# Substitutions in a nanobody against a GIY-YIG domain-containing protein

A tryptophan on a helix near the target's C-terminus marks the site studied here, lying against an isoleucine and a leucine of the nanobody's CDR3 loop. The target is a GIY-YIG domain-containing protein, and the site also takes in neighboring helices, loops and a glutamate-rich strand. Nothing here was measured in a laboratory: every structure is computed, and every outcome is a model's judgment of the interface.

Target sequence: MTAAVYMLRCADGSYYVGSTSAEDRERRLLEHQSGAYRGYTYSRRPVELVWSEEFDRLTDAYAAEHQIKGWSRAKKEALIRGDWAAIRELAKRR

Starting nanobody: QVQLVETGGGLVQPGGSLRLSCTASGFTFEYSSMNWVRQAPGKGLEWLSSITASGDETLYADSVKGRFTISRDNAKNTLYLQMNSLQPDDTAVYFCAKIYIILFEGGSLYWGQGTQVTVSS

Modelled complex:
Amino acid sequence: MTAAVYMLRCADGSYYVGSTSAEDRERRLLEHQSGAYRGYTYSRRPVELVWSEEFDRLTDAYAAEHQIKGWSRAKKEALIRGDWAAIRELAKRR
Amino acid sequence: QVQLVETGGGLVQPGGSLRLSCTASGFTFEYSSMNWVRQAPGKGLEWLSSITASGDETLYADSVKGRFTISRDNAKNTLYLQMNSLQPDDTAVYFCAKIYIILFEGGSLYWGQGTQVTVSS
């Protein structure tokens, strides 16, 4: 089963990081948009999917989700832009 | 499973232009930022440009800014690099690349076979 980690940009400019099966990613985005999901994004709609990556194993996706959630805003934005050099530099600082 | 295939390289005279294409499969292209990088003979990998998943933001290395244009067509799973005003120093193998998150290092690149660009009189 392929899993996906995804990042949403919220209306207030904040970022939400979640994971799901890759088959369910679009449905999960619709749940965020429609207000069916009453968590962090509910009061911060509309949301936009700005990045996602697929993983072969659910445990790897879970680990990546938690790692990316902990990233600074600068590092999340570097990921969205594809700025690999910035991402490697920020990771070194811990 | 990720596959990136570059085409469009060749031999051009200084001042000439080329358009490179990269066809992607094995991942959801429209959700991924993409990059162009190159490797000149005997040198390391040089990052050139990146583009967001939607194509709404682009970045360029100073060495190519104003001469190269990155773009994408998400309906065709294709990334492009328009290269103008080519000079001999632009001679290299050109690769499209995507970032892959590696938990220990923060990220690495997947890249294709590359396409050779040679700028010579």

Residues are numbered sequentially along each chain, not by an antibody scheme. Initially, the binder's CDR1 meets target Arg25, Glu26 and the strand, CDR2 lies by Arg81, and CDR3 reaches from Trp51 to that helical tryptophan, Trp84. Each variant is made from, and compared with, the best design so far, called the incumbent.

Variant 1. T28I, in CDR1, is expected to reduce affinity. Binder Thr28 hydrogen-bonds to target Arg25 and Glu54. Isoleucine keeps threonine's branched shape but has no hydroxyl, which suggests that polarity matters beside these charged residues. The model cannot place the variant reliably, so its contacts are unknown.

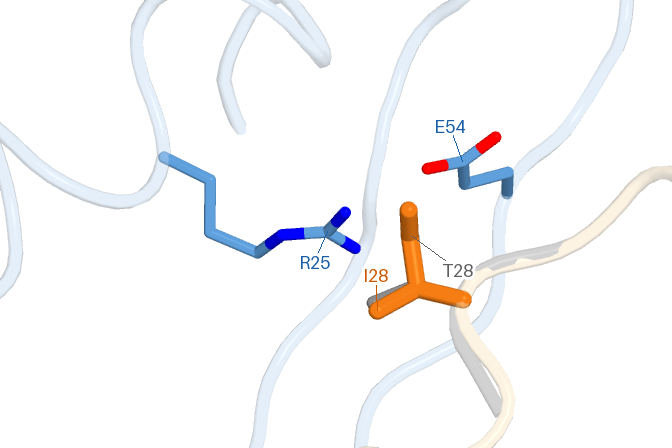
T28I beside target Arg25 and Glu54, with the old side chain in gray, the new one in orange and target residues in blue. Only one of the repeated predictions is pictured each time, with dashes for its possible hydrogen bonds; the discussion ignores those that don't recur across predictions.

Variant 2. With S33N, also in CDR1, the design scores below the incumbent. Binder Ser33 only grazes the target from Leu79 to Gly82. No dependable complex emerges for asparagine, whose larger, polar side chain may be hard to accommodate there.

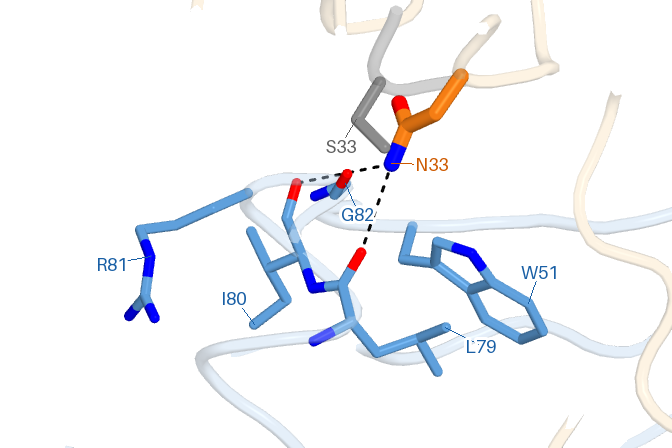
S33N with target Trp51 and Leu79 through Gly82.

Variant 3. K98L, at the base of CDR3, makes the nanobody far less likely to bind, by the model. Binder Lys98 forms a salt bridge with target Glu53, which leucine cannot do. Losing a positive charge near the acidic strand is a plausible cause, although the variant's placement is too uncertain to confirm it.

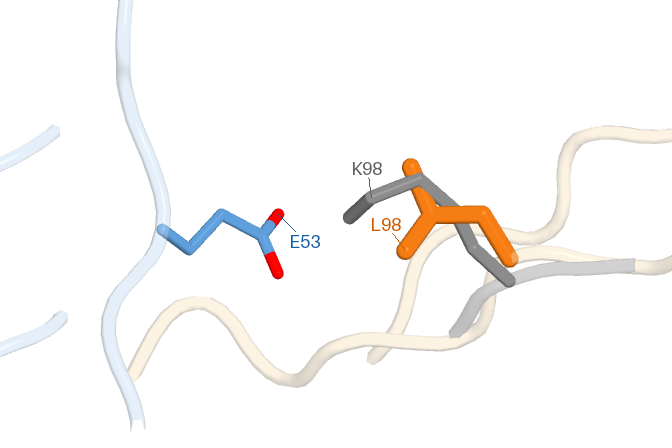
K98L near target Glu53, with the variant laid onto the earlier design's pose.

Variant 4. Together, T28I, Y31F and G106S score below the incumbent. Binder Tyr31 hydrogen-bonds to target Glu26, and phenylalanine lacks its hydroxyl, while Gly106 in CDR3 makes only glancing contact. The new complex is uncertain. Since T28I is unfavorable alone, the result says little about the other two substitutions.

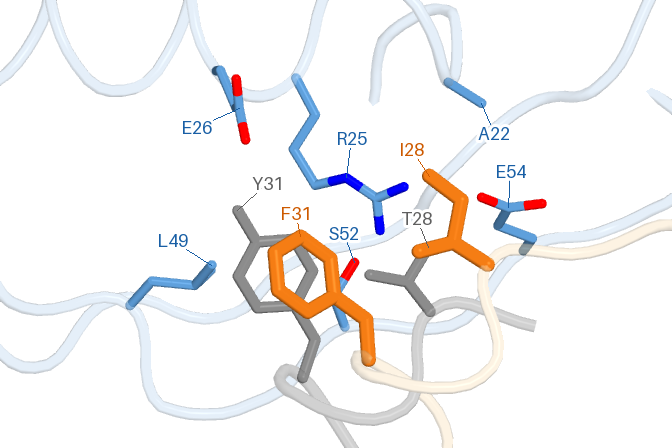
Y31F and T28I among target Arg25, Glu26, Leu49, Ser52 and Glu54.

Variant 5. T28D is expected to reduce affinity. Aspartate could in principle pair with target Arg25, but it would also bring negative charge toward Glu54, and the model finds no convincing arrangement. As with isoleucine, the inference is that a neutral hydroxyl, able both to donate and to accept a hydrogen bond, suits this pair better.

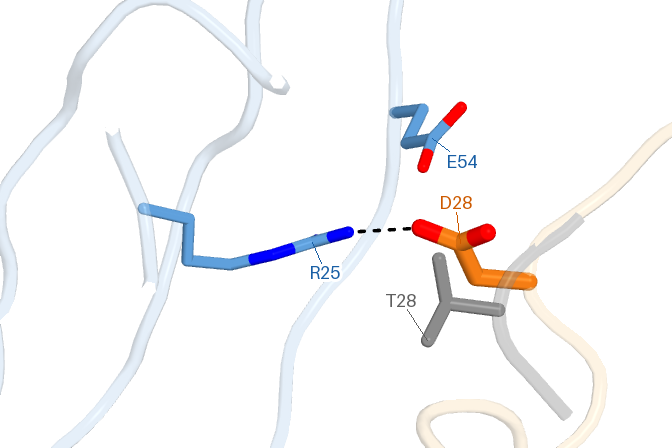
T28D beside target Arg25 and Glu54.

Variant 6. S33P is expected to enhance affinity, and the variant becomes the incumbent. Where serine hardly reached the surface, proline rests against target Trp51, Ile80 and Gly82. Its compact, nonpolar ring seems to fit this patch better than serine or asparagine. Binder Asn35 also gains a hydrogen bond to the backbone of target Gly82. The salt bridge from binder Lys98 disappears, so that bridge alone probably does not explain variant 3.

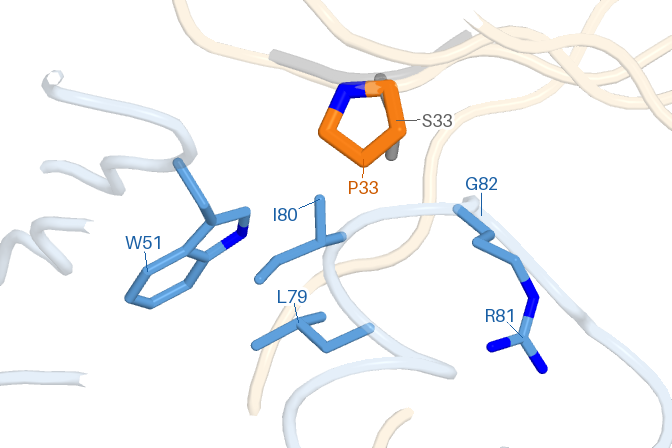
S33P with target Trp51 and Leu79 through Gly82.

Variant 7. The CDR2 substitution T52H scores below the new incumbent. Binder Thr52 lies against target Ile80, and histidine reaches Arg81 as well. Elsewhere, binder Leu103 gains contact with target Asp60, while binder Ser50 loses its packing against Gly82. The larger ring may unsettle the local fit, but the contacts give no clear explanation.

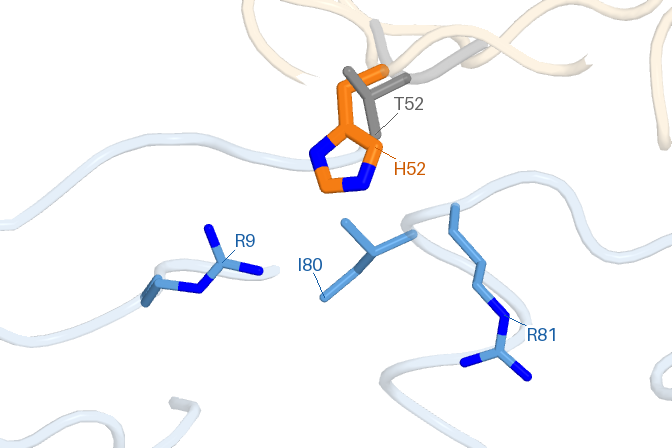
T52H near target Arg9, Ile80 and Arg81.

Variant 8. Combining F104L, G106N and S108G in CDR3 makes binding more likely, by the model, and all three are carried forward. Binder Phe104 made a backbone hydrogen bond to target Gln67, whereas leucine packs against Ala91. Neither Asn106 nor Gly108 holds a lasting contact. Binder Tyr100 and Ile102 gain packing against target Glu53 and Asp60, respectively, while the Asn35 bond and the contact of Leu103 with target Ala63 are lost. The loop appears to resettle, and no single substitution can take the credit.

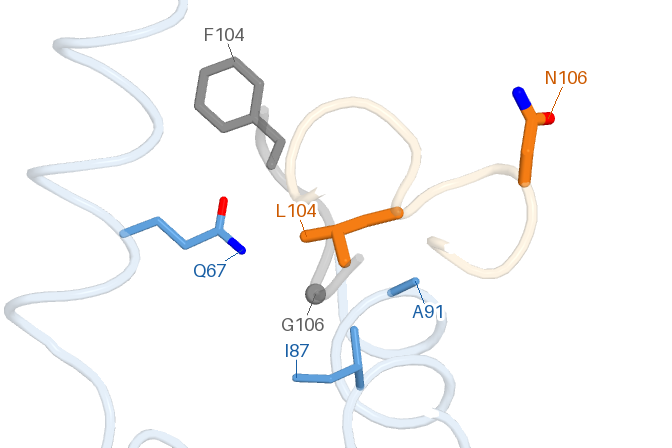
F104L and G106N with target Gln67, Ile87 and Ala91, the old binder laid onto the new pose.

Variant 9. I51Y, in CDR2, is expected to reduce affinity greatly. Binder Ile51 only brushes target Arg81, and tyrosine finds no stable partner on the target. The adjacent Ser50 loses its hydrogen bond to the Arg81 backbone, although binder Leu45 gains contact with target Trp84. Position 51 usually faces into a nanobody's core, so a bulky ring may distort CDR2 from within.

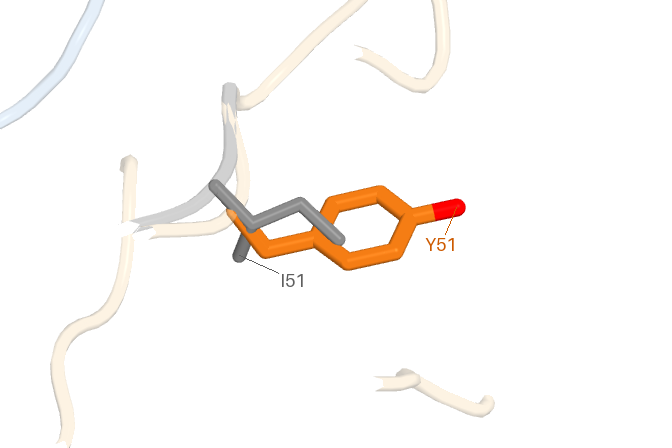
I51Y, with no target residue close enough to be drawn.

Variant 10. With I101H in CDR3, the design scores far below the incumbent. Binder Ile101 nestles among target Trp51, Glu53, Ile68, Trp71 and Leu79. Histidine keeps the backbone hydrogen bond to Glu53 but none of that packing, suggesting that this largely hydrophobic pocket is poorly served by a flat, polar ring. The bond from binder Ser50 also shifts from the backbone of target Arg81 to that of Gly82.

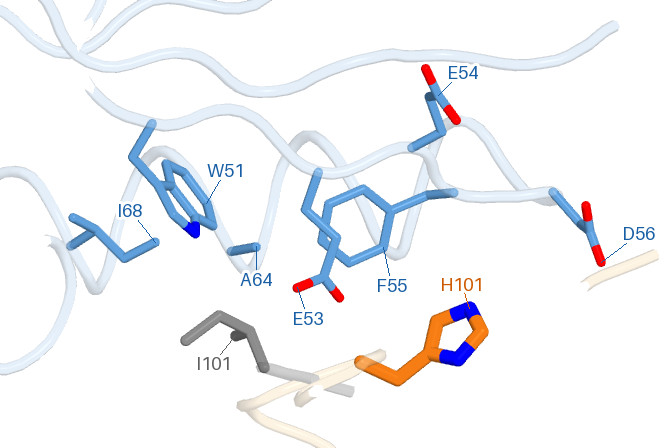
I101H with target residues including Trp51, Glu53, Phe55 and Ile68.

Variant 11. By the model, I99E leaves the nanobody much less likely to bind. Binder Ile99 packs against target Gly82, Trp84 and Ile87. Glutamate still touches Trp84, hydrogen-bonds to it and forms a salt bridge with target Arg88, but gives up the other packing. Binder Pro33 also loses contact with target Ile80. The new polar interactions probably fail to repay the cost of putting a charge on a nonpolar surface.

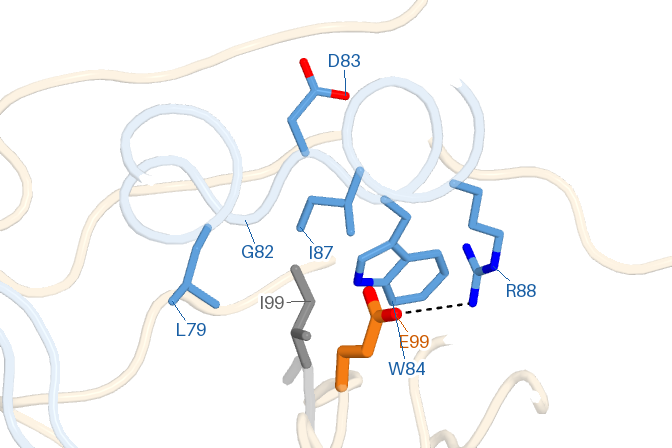
I99E among target Leu79, Gly82, Trp84, Ile87 and Arg88.

Variant 12. Y100P scores below the incumbent. Binder Tyr100 leans on target Glu53, which proline scarcely reaches. The Ser50 bond again moves to target Gly82, while binder Lys98 regains its salt bridge and Ile101 adds contact with target Phe55. Either the lost packing or proline's constraint on the CDR3 backbone could be responsible, and this variant alone cannot separate them.

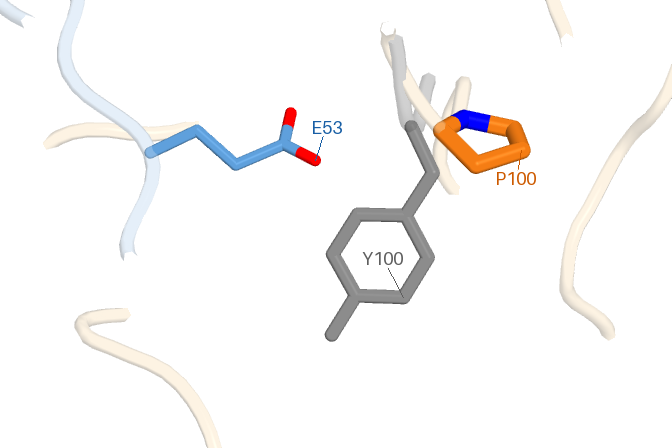
Y100P beside target Glu53.

Variant 13. A large reduction in affinity is expected from I51W. The original isoleucine has almost no target contact to lose, yet with tryptophan the model cannot settle on a complex. Taken with I51Y, this suggests that the binder has little room for a large aromatic side chain here.

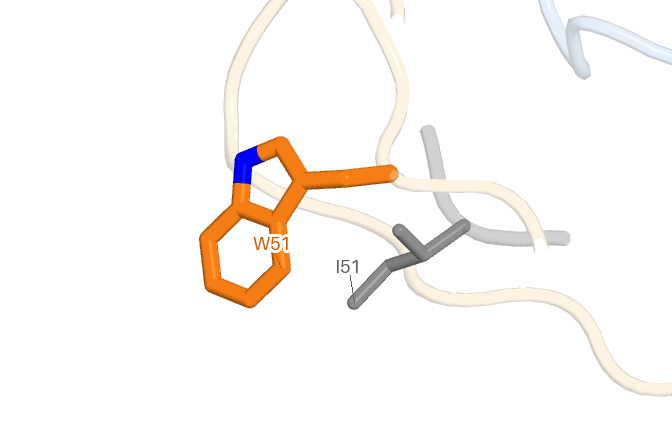
I51W, with no target residue near enough to be shown.

Variant 14. Y31S scores far below the incumbent. Binder Tyr31 lies against target Arg25, Glu26, Leu49 and Ser52, hydrogen-bonds to Glu26, and pairs backbone to backbone with Ser52. Serine retains a hydroxyl but has neither the reach nor the surface of the ring. The variant has no trustworthy placement, consistent with the loss of an anchor.

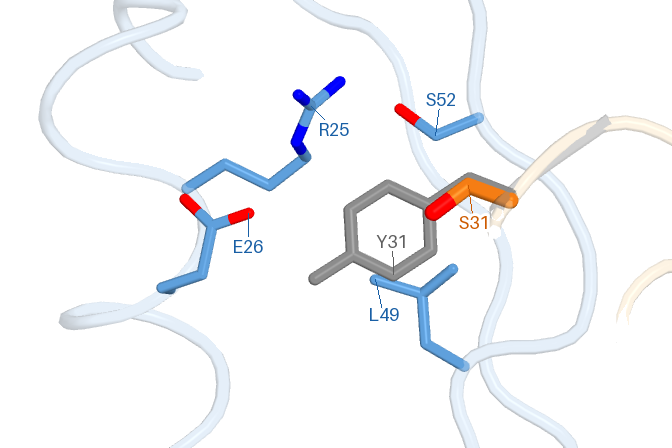
Y31S with target Arg25, Glu26, Leu49 and Ser52, the variant laid onto the earlier design's pose.

Variant 15. Y100R scores about level with the incumbent, which stays in place. Arginine gives up tyrosine's packing against target Glu53, and binder Ile101 loses its backbone bond to that residue. In possible compensation, binder Asn35, Leu45 and Lys98 gain contacts with target Gly82, Trp84 and Glu53, respectively. The packing at position 100 thus looks dispensable, making backbone constraint the likelier explanation for Y100P.

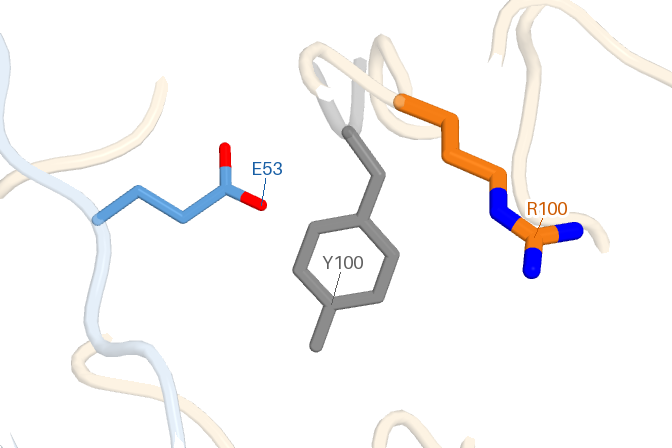
Y100R beside target Glu53.

Variant 16. T28N, E57Y and E105A together are expected to reduce affinity sharply. Binder Asn28 keeps the hydrogen bond to target Arg25 but not that to Glu54, and Tyr31 loses its bond to target Glu26. Binder Tyr57 packs against target Arg81, which glutamate only skimmed, while Ala105 gives up a marginal contact with Ala91. Weaker CDR1 bonding would fit the other results at position 28, but the effects cannot be separated.

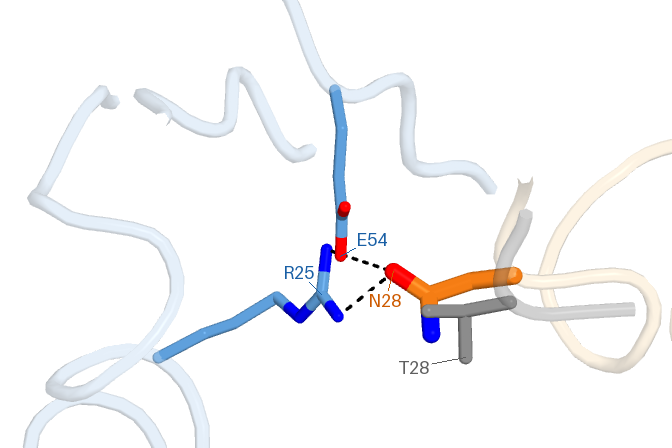
T28N beside target Arg25 and Glu54.

Variant 17. The combination of T52Y, I99V and L104F is far less likely to bind, by the model. Binder Tyr52 adds contact with target Arg81, as histidine did. The shorter Val99 no longer reaches target Ile87, and Phe104 trades packing against Ala91 for a backbone bond to Gln67. Among other shifts, binder Ile101 loses target Ile68, and binder Glu30 approaches the like-charged Glu26. Looser hydrophobic packing may contribute, though no one substitution can be blamed.

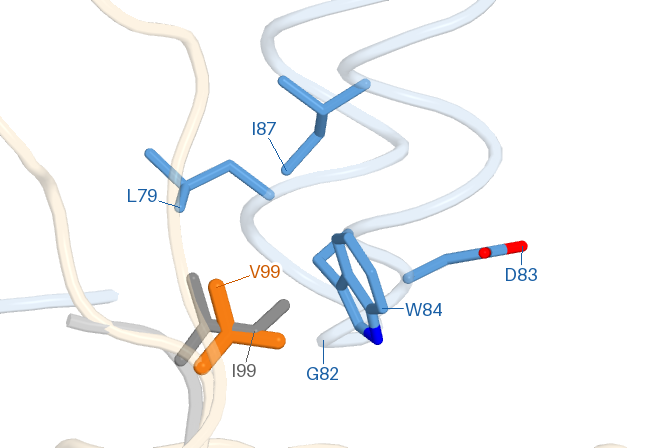
I99V among target Leu79, Gly82, Asp83, Trp84 and Ile87.

Variant 18. With E30A, Y31S and E57R, the design scores far below the incumbent. Binder Glu30 and Glu57 had little or no contact with the target, whereas Tyr31 was extensively engaged, and no reliable complex is obtained after the change. Y31S is very unfavorable alone and could account for the result, leaving the other two substitutions unjudged.

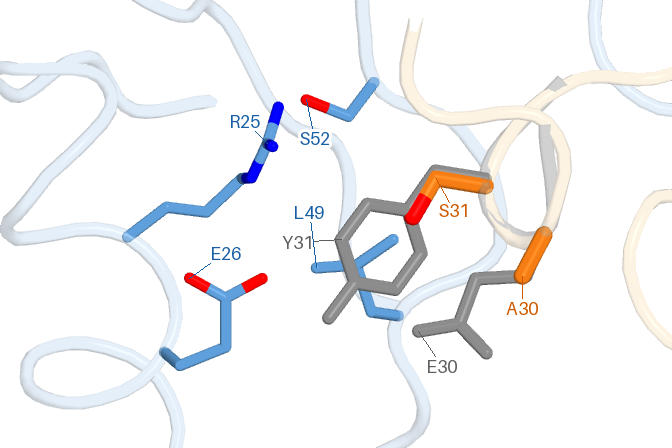
Y31S and E30A with target Arg25, Glu26, Leu49 and Ser52, the variant laid onto the earlier design's pose.

Variant 19. G107A, in CDR3, is expected to enhance affinity and is kept. Glycine lightly touches target Trp84 and Arg88, and alanine is just as lightly in touch with Trp84 and Ile87. Binder Ile99 gains packing against target Leu79, and Asn35 recovers its bond to Gly82. However, binder Tyr100 and Ile102 lose their packing, and Glu30 nears target Glu26. These mixed changes do not explain the gain, though alanine may help by stiffening the loop.

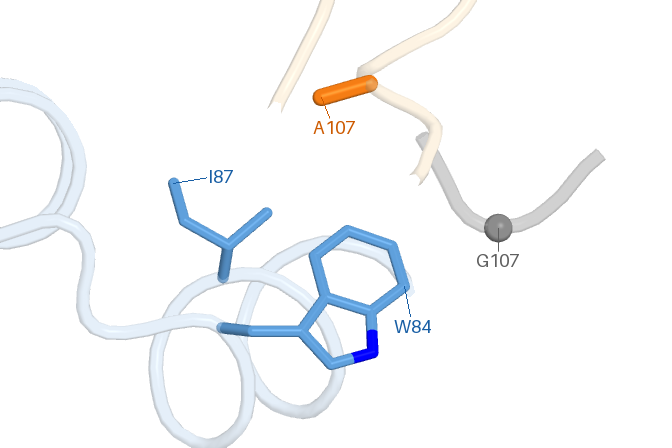
G107A near target Trp84 and Ile87, with the old binder laid onto the new pose.

Variant 19 is the best design overall. It carries S33P, F104L, G106N, G107A and S108G, scores far above the starting nanobody, and has a confidently predicted interface.

Final nanobody: QVQLVETGGGLVQPGGSLRLSCTASGFTFEYSPMNWVRQAPGKGLEWLSSITASGDETLYADSVKGRFTISRDNAKNTLYLQMNSLQPDDTAVYFCAKIYIILLENAGLYWGQGTQVTVSS

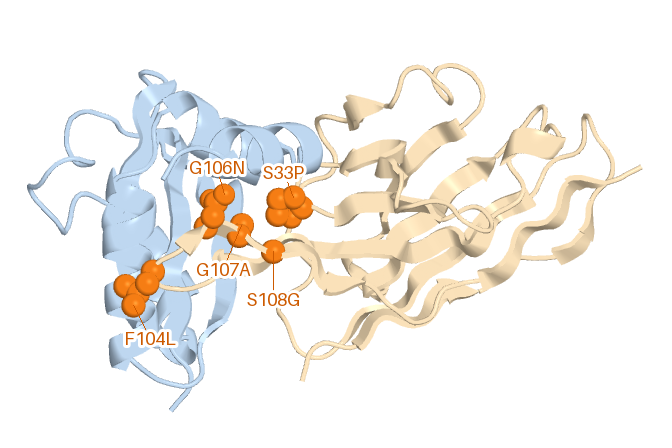
The whole final complex, with the target in pale blue, the binder in pale orange and the side chains that differ from the start as orange spheres.

Against this target, the predictions favor aliphatic side chains at the center of the interface: binder Ile101 among target Trp51, Ile68 and Trp71, Ile99 and Leu109 against Trp84, and a compact Pro33 against Trp51 and Ile80. In CDR1 they also favor a small hydroxyl-bearing residue at 28, bridging target Arg25 and Glu54, and a tyrosine at 31, spanning Glu26 and the strand. CDR2 meets target Ile80 through Asp83, with small residues at 50 and 52. The preferred CDR3 combines Leu104, Asn106, Ala107 and Gly108, with backbone hydrogen bonds to target Gln67 and a bond from Asn106 to target Lys75.

The predictions disfavor charged or polar replacements at binder positions 99 and 101, bulky rings at 51 and 52, loss of the ring at 31, proline at 100, and leucine in place of Lys98. In these models, an added contact or salt bridge does not make up for lost hydrophobic packing around the target's tryptophans.